The target was heat shock protein HslJ from Taibaiella, possibly a single domain of it. The site combined glycine-rich strands, which offer exposed backbone and room for side chains to lie flat, with neighbouring loops bearing basic and hydrophobic residues.

Target sequence: MRYLLVLSLFALASCSATRQTGKSADTAAKASLKGTVWTLSRIPGTEMEKTRKPVTILLSDTSARYGGYGGCNGYGGDYVLNGDSLKLGEVLATMMACKPGSHTENNFFKALRETNMYQISGDKLLLKNGNTTLAELTRSKKD

The binder was a nanobody, numbered here sequentially along its chain and not by an antibody scheme.

Starting sequence: QVQLQESGGGLVQPGGSLRLSCAASGTLVGKNIMGWYRQAPGKERELVASIIYFGVKNYAESVEGRFTISRDNVKNTLYLQMNSLKPEDTAMYYCRDFFTGSWGQGTQVTVSS

Every structure and binding outcome described here was computed, not measured.

In the starting model, CDR2 lay across the target's strands around R65, Y66 and G67, while CDR1 and CDR3 both reached the target's R65 and L92. Framework residues met the target's R52, M95 and M96. Each round made one substitution in the parent sequence, meaning the best design up to that point.

The first round made R96K in CDR3, and the predicted change in binding was an increase. The binder's arginine had only grazed the target's M95, and the lysine had no consistent partner. The binder's F98 also lost contact with the target's A93, so the contacts did not explain the gain. R96K entered the parent sequence.

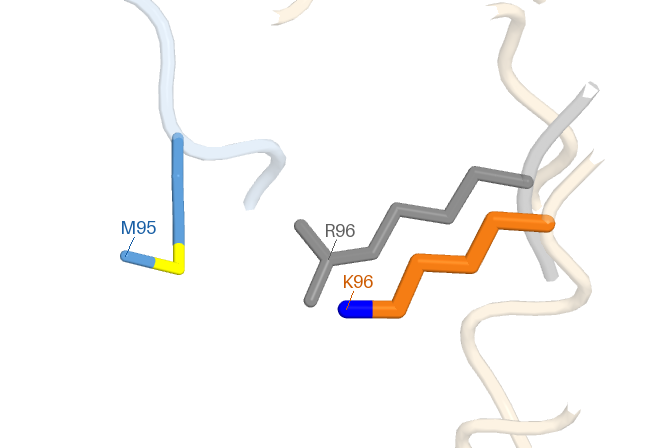
R96K near the target's M95, with the old side chain in gray, the new one in orange and target residues in blue. These views use one predicted model apiece and draw its polar contacts as dashes; the text goes by what most predictions agree on, which may be fewer bonds.

One would expect the next variant, F54T in CDR2, to bind far more weakly than the parent sequence. The phenylalanine had rested against the target's L58, S60, R65, Y66 and G67. With threonine, the binder could not be placed reliably. A small polar side chain probably could not cover so broad a patch.

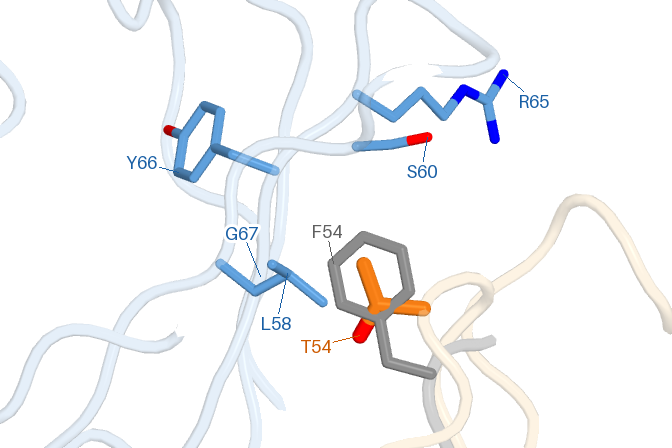
F54T with the target's L58, S60, R65, Y66 and G67.

Against the parent sequence, F54L was predicted to give a poorer binder. Leucine still met the target's L58, Y66 and G67 but no longer reached S60 or R65. Hydrophobic character seemed to preserve part of the fit, without replacing the wide, flat face of the ring.

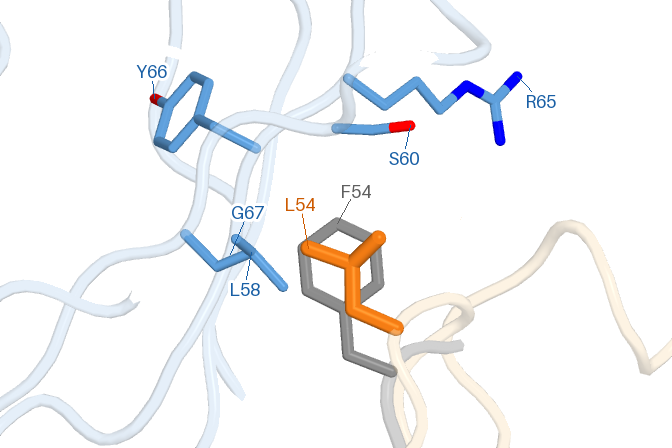
F54L with the target's L58, S60, R65, Y66 and G67.

Incorporating Y53Q, also in CDR2, greatly reduced predicted affinity. The tyrosine had lain against the target's R65 and Y66 and hydrogen-bonded to the backbone of Y66 and G77. The glutamine variant yielded no trustworthy model of the complex. Glutamine can form hydrogen bonds, but it lacks the rigid ring that presumably helped seat this residue.

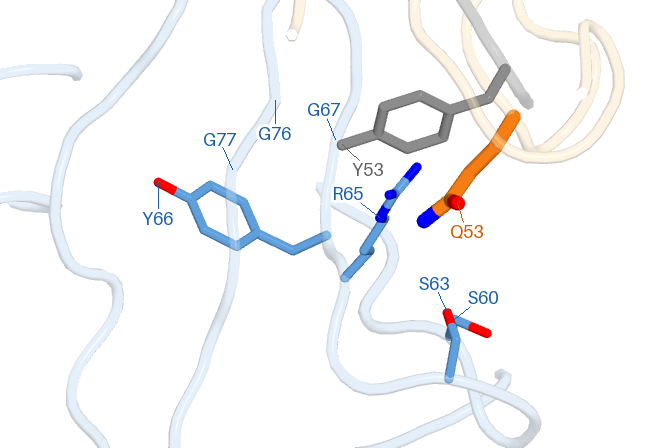
Y53Q among target residues including R65, Y66, G76 and G77.

Following Y59R in CDR2, the modelled complex showed severely impaired binding. The tyrosine's backbone had hydrogen-bonded to the target's R52, whereas the arginine lost that bond and merely brushed the target's M96. The binder's I33 also shifted from the target's L92 to Y75 and G76. A positive charge near a basic target loop may have unsettled the pose.

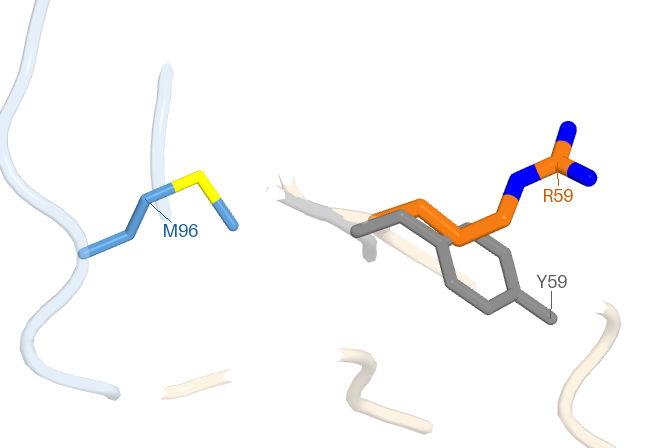
Y59R beside the target's M96.

For Y53N, the predicted change in binding was a large decrease. The tyrosine's fit against the target's R65 and Y66 and its bonds to the target backbone gave way to an uncertain placement of the binder. As with glutamine, an amide seemed no substitute for the phenolic ring.

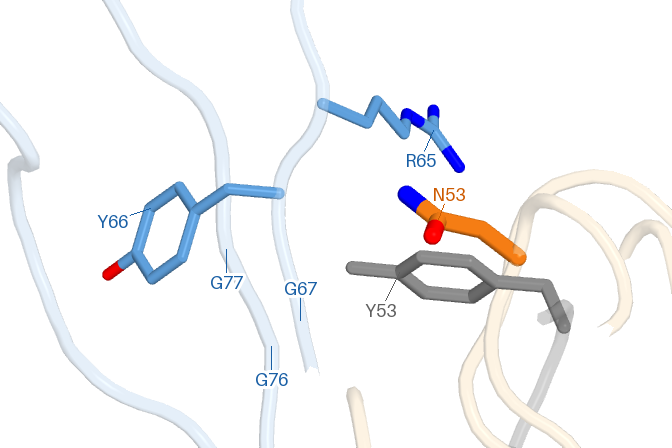
Y53N with the target's R65, Y66, G67, G76 and G77.

The F54V variant was expected to bind much more weakly than the parent sequence. Valine kept only the target's L58 and G67 from the patch that phenylalanine had covered, and the binder's Y53 lost its hydrogen bond to the target's Y66 backbone. Valine and threonine, both short and beta-branched, fared worse than leucine, suggesting that this position needed reach as well as hydrophobicity.

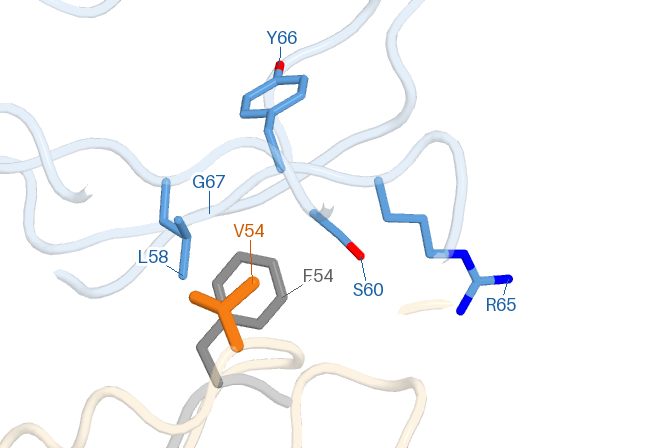
F54V with the target's L58, S60, R65, Y66 and G67.

Y59A was predicted to leave the nanobody a poorer binder than the parent sequence. Alanine kept the backbone hydrogen bond to the target's R52, yet the binder's I33 again lost the target's L92. That bond alone was evidently insufficient, and the tyrosine ring may have helped by supporting the binder's own structure.

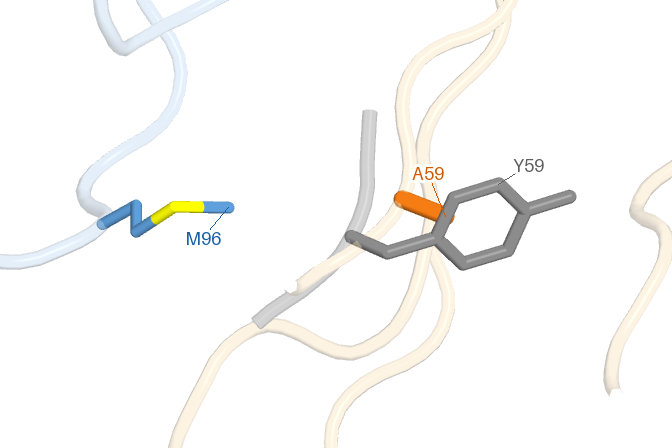
Y59A beside the target's M96.

Introducing I33L in CDR1 lowered predicted affinity. Isoleucine had leaned on the target's L92, while leucine met Y75 instead. The binder's F98 regained the target's A93, but this did not compensate. Because the two side chains are isomers, the loss probably reflected shape, with isoleucine's branching better suited to meeting L92.

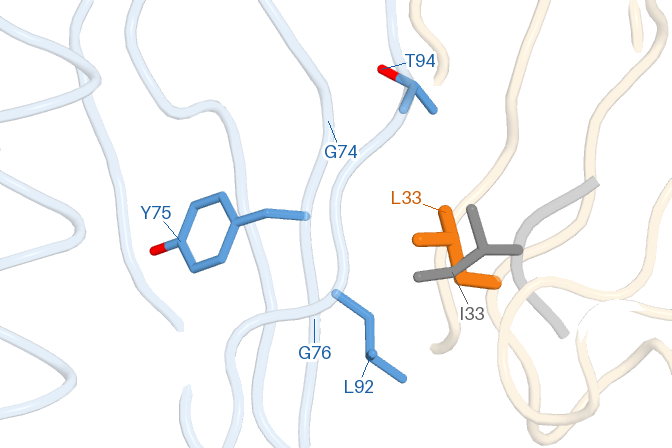
I33L with the target's G74, Y75, G76, L92 and T94.

After Y53F, computed binding was sharply impaired. The ring stayed against the target's R65 and Y66 and added S60, but the hydrogen bonds to the backbone of Y66 and G77 disappeared. The binder's F54 lost the target's Y66, and its I33 moved from the target's L92 to G76. Only a hydroxyl had been removed, so together with the amide variants this suggested that the position needed both the ring and its polar tip.

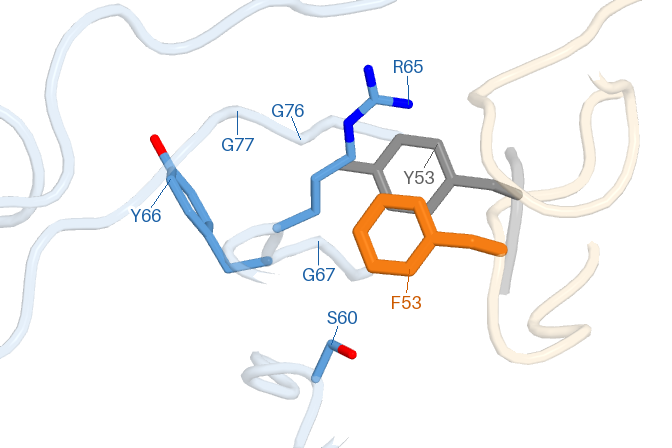
Y53F with the target's S60, R65, Y66, G67, G76 and G77.

The computed effect of S50H in CDR2 was a large decrease in binding. Serine had sat against the target's T94, and with histidine no dependable binding mode emerged. The likeliest reading was that an imidazole ring crowded a space suited to a small side chain.

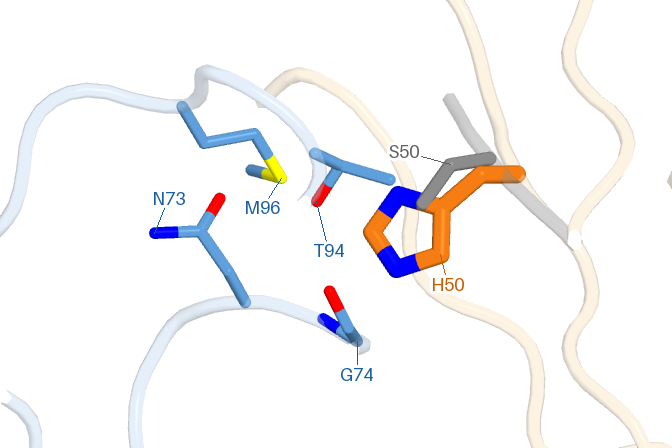
S50H with the target's N73, G74, T94 and M96.

One would expect the F99N variant, altered in CDR3, to bind more tightly than the parent sequence. Phenylalanine had pressed against the target's R65 and L92, which asparagine only skimmed. Elsewhere, the binder's N58 gained a hydrogen bond to the target's K53, and its E61 formed a salt bridge with the target's R52. The binder's I52 left the target's G67, while its Y53 settled against the target's G77 and gave up its hydrogen bonds to the target backbone, so those bonds were not needed in every pose.

Removing the bulky ring may have let the binder shift toward the basic loop. F99N joined R96K in the parent sequence.

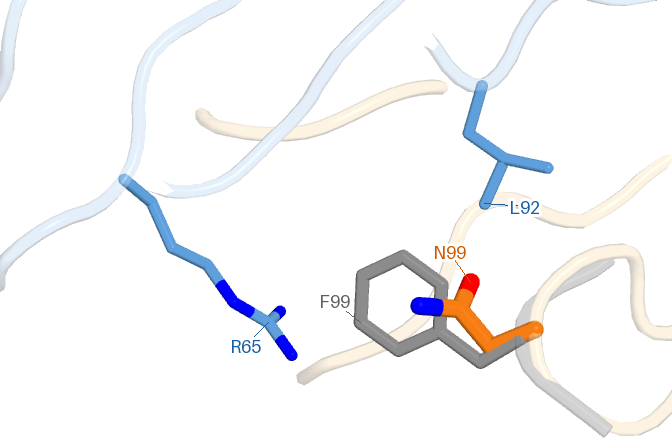
F99N with the target's R65 and L92.

Compared with this updated parent sequence, K31P in CDR1 was predicted to make a far poorer binder. The lysine's backbone had hydrogen-bonded to the target's R65, whereas proline lay against the target's G77 and L92, and the binder's G30 bonded to R65 instead. The binder's Y53 came away from the target's G76 and G77, its I52 moved from the target's G74 to G67, and its I33 picked up the target's Y75. Proline's constrained backbone probably reshaped CDR1 and displaced CDR2 with it.

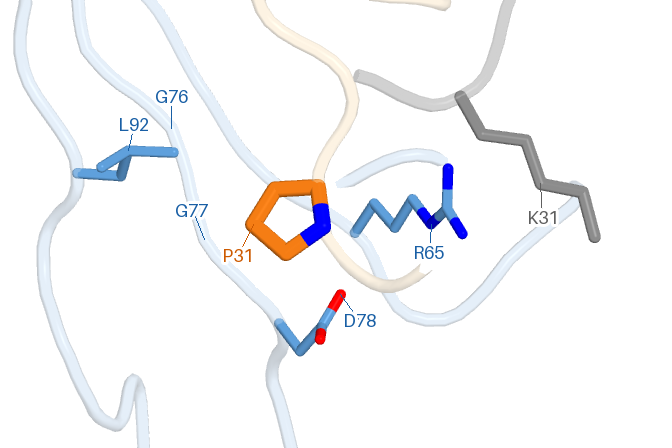
K31P with the target's R65, G76, G77, D78 and L92, the old binder laid onto the new pose.

Incorporating I52Y in CDR2 reduced predicted affinity. Isoleucine had covered the target's G68 and G74. Tyrosine met the target's G74, Y75 and T94 and hydrogen-bonded to T94 and the G74 backbone. However, the binder's E61 lost both its contact and its salt bridge with the target's R52, and its N58 switched from the target's K53 to the backbone of C72. The local gains seemed to come at the expense of the basic loop.

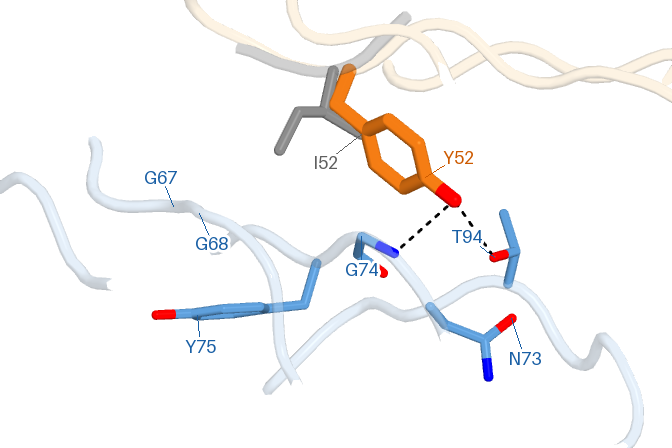
I52Y with the target's G67, G68, N73, G74, Y75 and T94.

Following I52H, the modelled complex showed weaker binding. Histidine retained the target's G74 but exchanged G68 for T94. The binder's E61 again lost its salt bridge, and its N58 made the same switch to the target's C72. Both rings thus had similar distant effects, suggesting that a compact aliphatic side chain fitted better over these glycines.

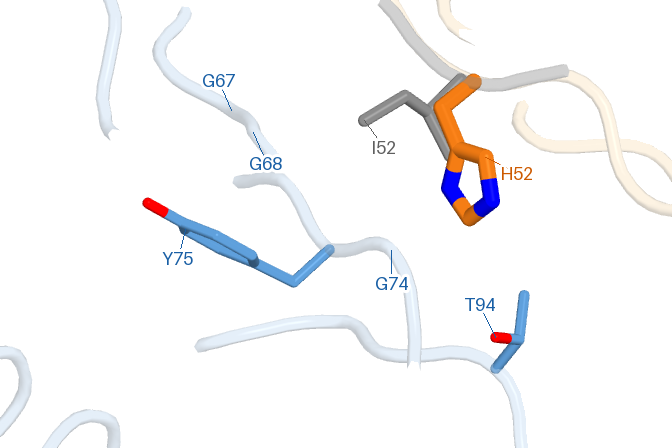
I52H with the target's G67, G68, G74, Y75 and T94.

For Y59W, the predicted change in binding was essentially none, and the parent sequence stayed as it was. Tryptophan kept the backbone hydrogen bond to the target's R52. Set beside arginine and alanine, this pointed to a preference for a large aromatic residue. The binder's N58 traded the target's K53 for C72 here too, without apparent cost, making the lost salt bridge the likelier problem in the position 52 variants.

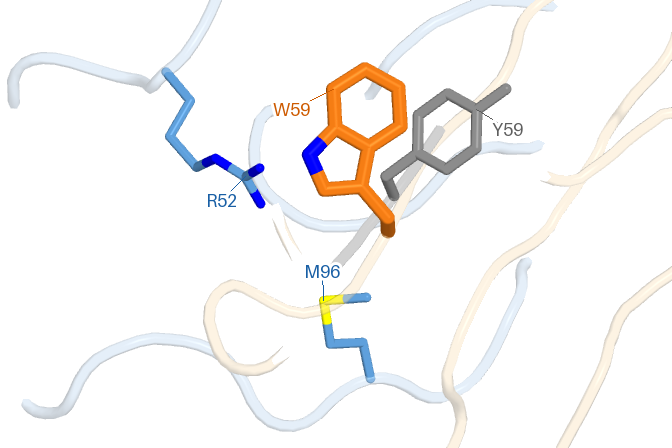
Y59W with the target's R52 and M96.

The F98S variant, changed in CDR3, was expected to bind more tightly than the parent sequence. Phenylalanine had rested on the target's T94, while serine made only glancing contact with A93. The framework residue Y37 gained close contact with the target's M95, so shedding another ring may have let that loop nestle against the nanobody's framework. F98S was carried forward.

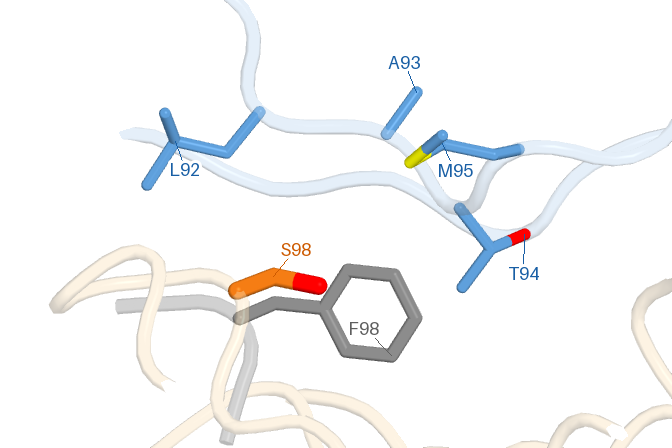
F98S with the target's L92, A93, T94 and M95.

Against that parent sequence, N32W in CDR1 was predicted to give a much poorer binder. Asparagine had scarcely reached the target's R65. Tryptophan lay firmly against it, but the binder's K31 lost its backbone hydrogen bond to that same arginine. As with K31P, disturbing this bond accompanied a large loss, and the new ring apparently could not make up for it.

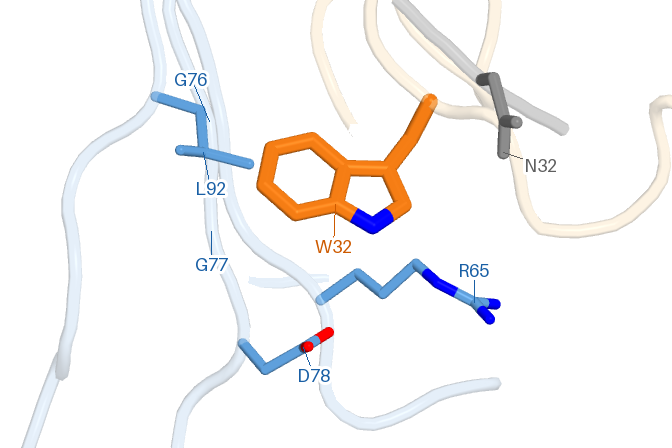
N32W with the target's R65, G76, G77, D78 and L92.

The best design overall was R96K+F98S+F99N, with all its substitutions in CDR3. It was predicted to bind far better than the starting nanobody, and its interface was modelled with confidence.

Final sequence: QVQLQESGGGLVQPGGSLRLSCAASGTLVGKNIMGWYRQAPGKERELVASIIYFGVKNYAESVEGRFTISRDNVKNTLYLQMNSLKPEDTAMYYCKDSNTGSWGQGTQVTVSS

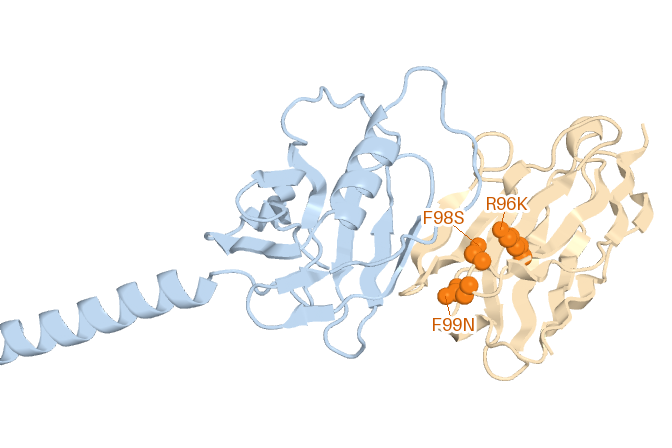
The whole final complex, with the target in pale blue, the binder in pale orange and the side chains that differ from the start as orange spheres.

Taken together, the predictions favored an aromatic CDR2 spread over the target's strands: phenylalanine at binder position 54 to span L58, S60 and R65 to G67, and tyrosine, hydroxyl included, at 53 against R65, G76 and G77. Around these, they favored isoleucine at 52 over the target's G68 and G74, isoleucine at 33 against its L92, a small residue at 50, and tyrosine or tryptophan at 59. CDR1 fared best when K31 kept its backbone bond to the target's R65.

In the final model, the binder's E61 and E64 formed salt bridges with the target's R52, and its N58 hydrogen-bonded to the target's K53. The framework residues Y37, L47 and W103 held the target's T94 to M96 stretch. None of these binder positions was substituted, so their roles were inferred from contacts. In CDR3, the predictions favored lysine at 96 and small polar residues at 98 and 99, even though these touched the target less.

The predictions argued against shrinking the aromatics at 53, 54 or 59, placing arginine at 59 or proline at 31, and adding rings at 32, 50 or 52. Extra local contact was a poor guide to predicted affinity when it came at the cost of the interactions with the target's R52 or R65.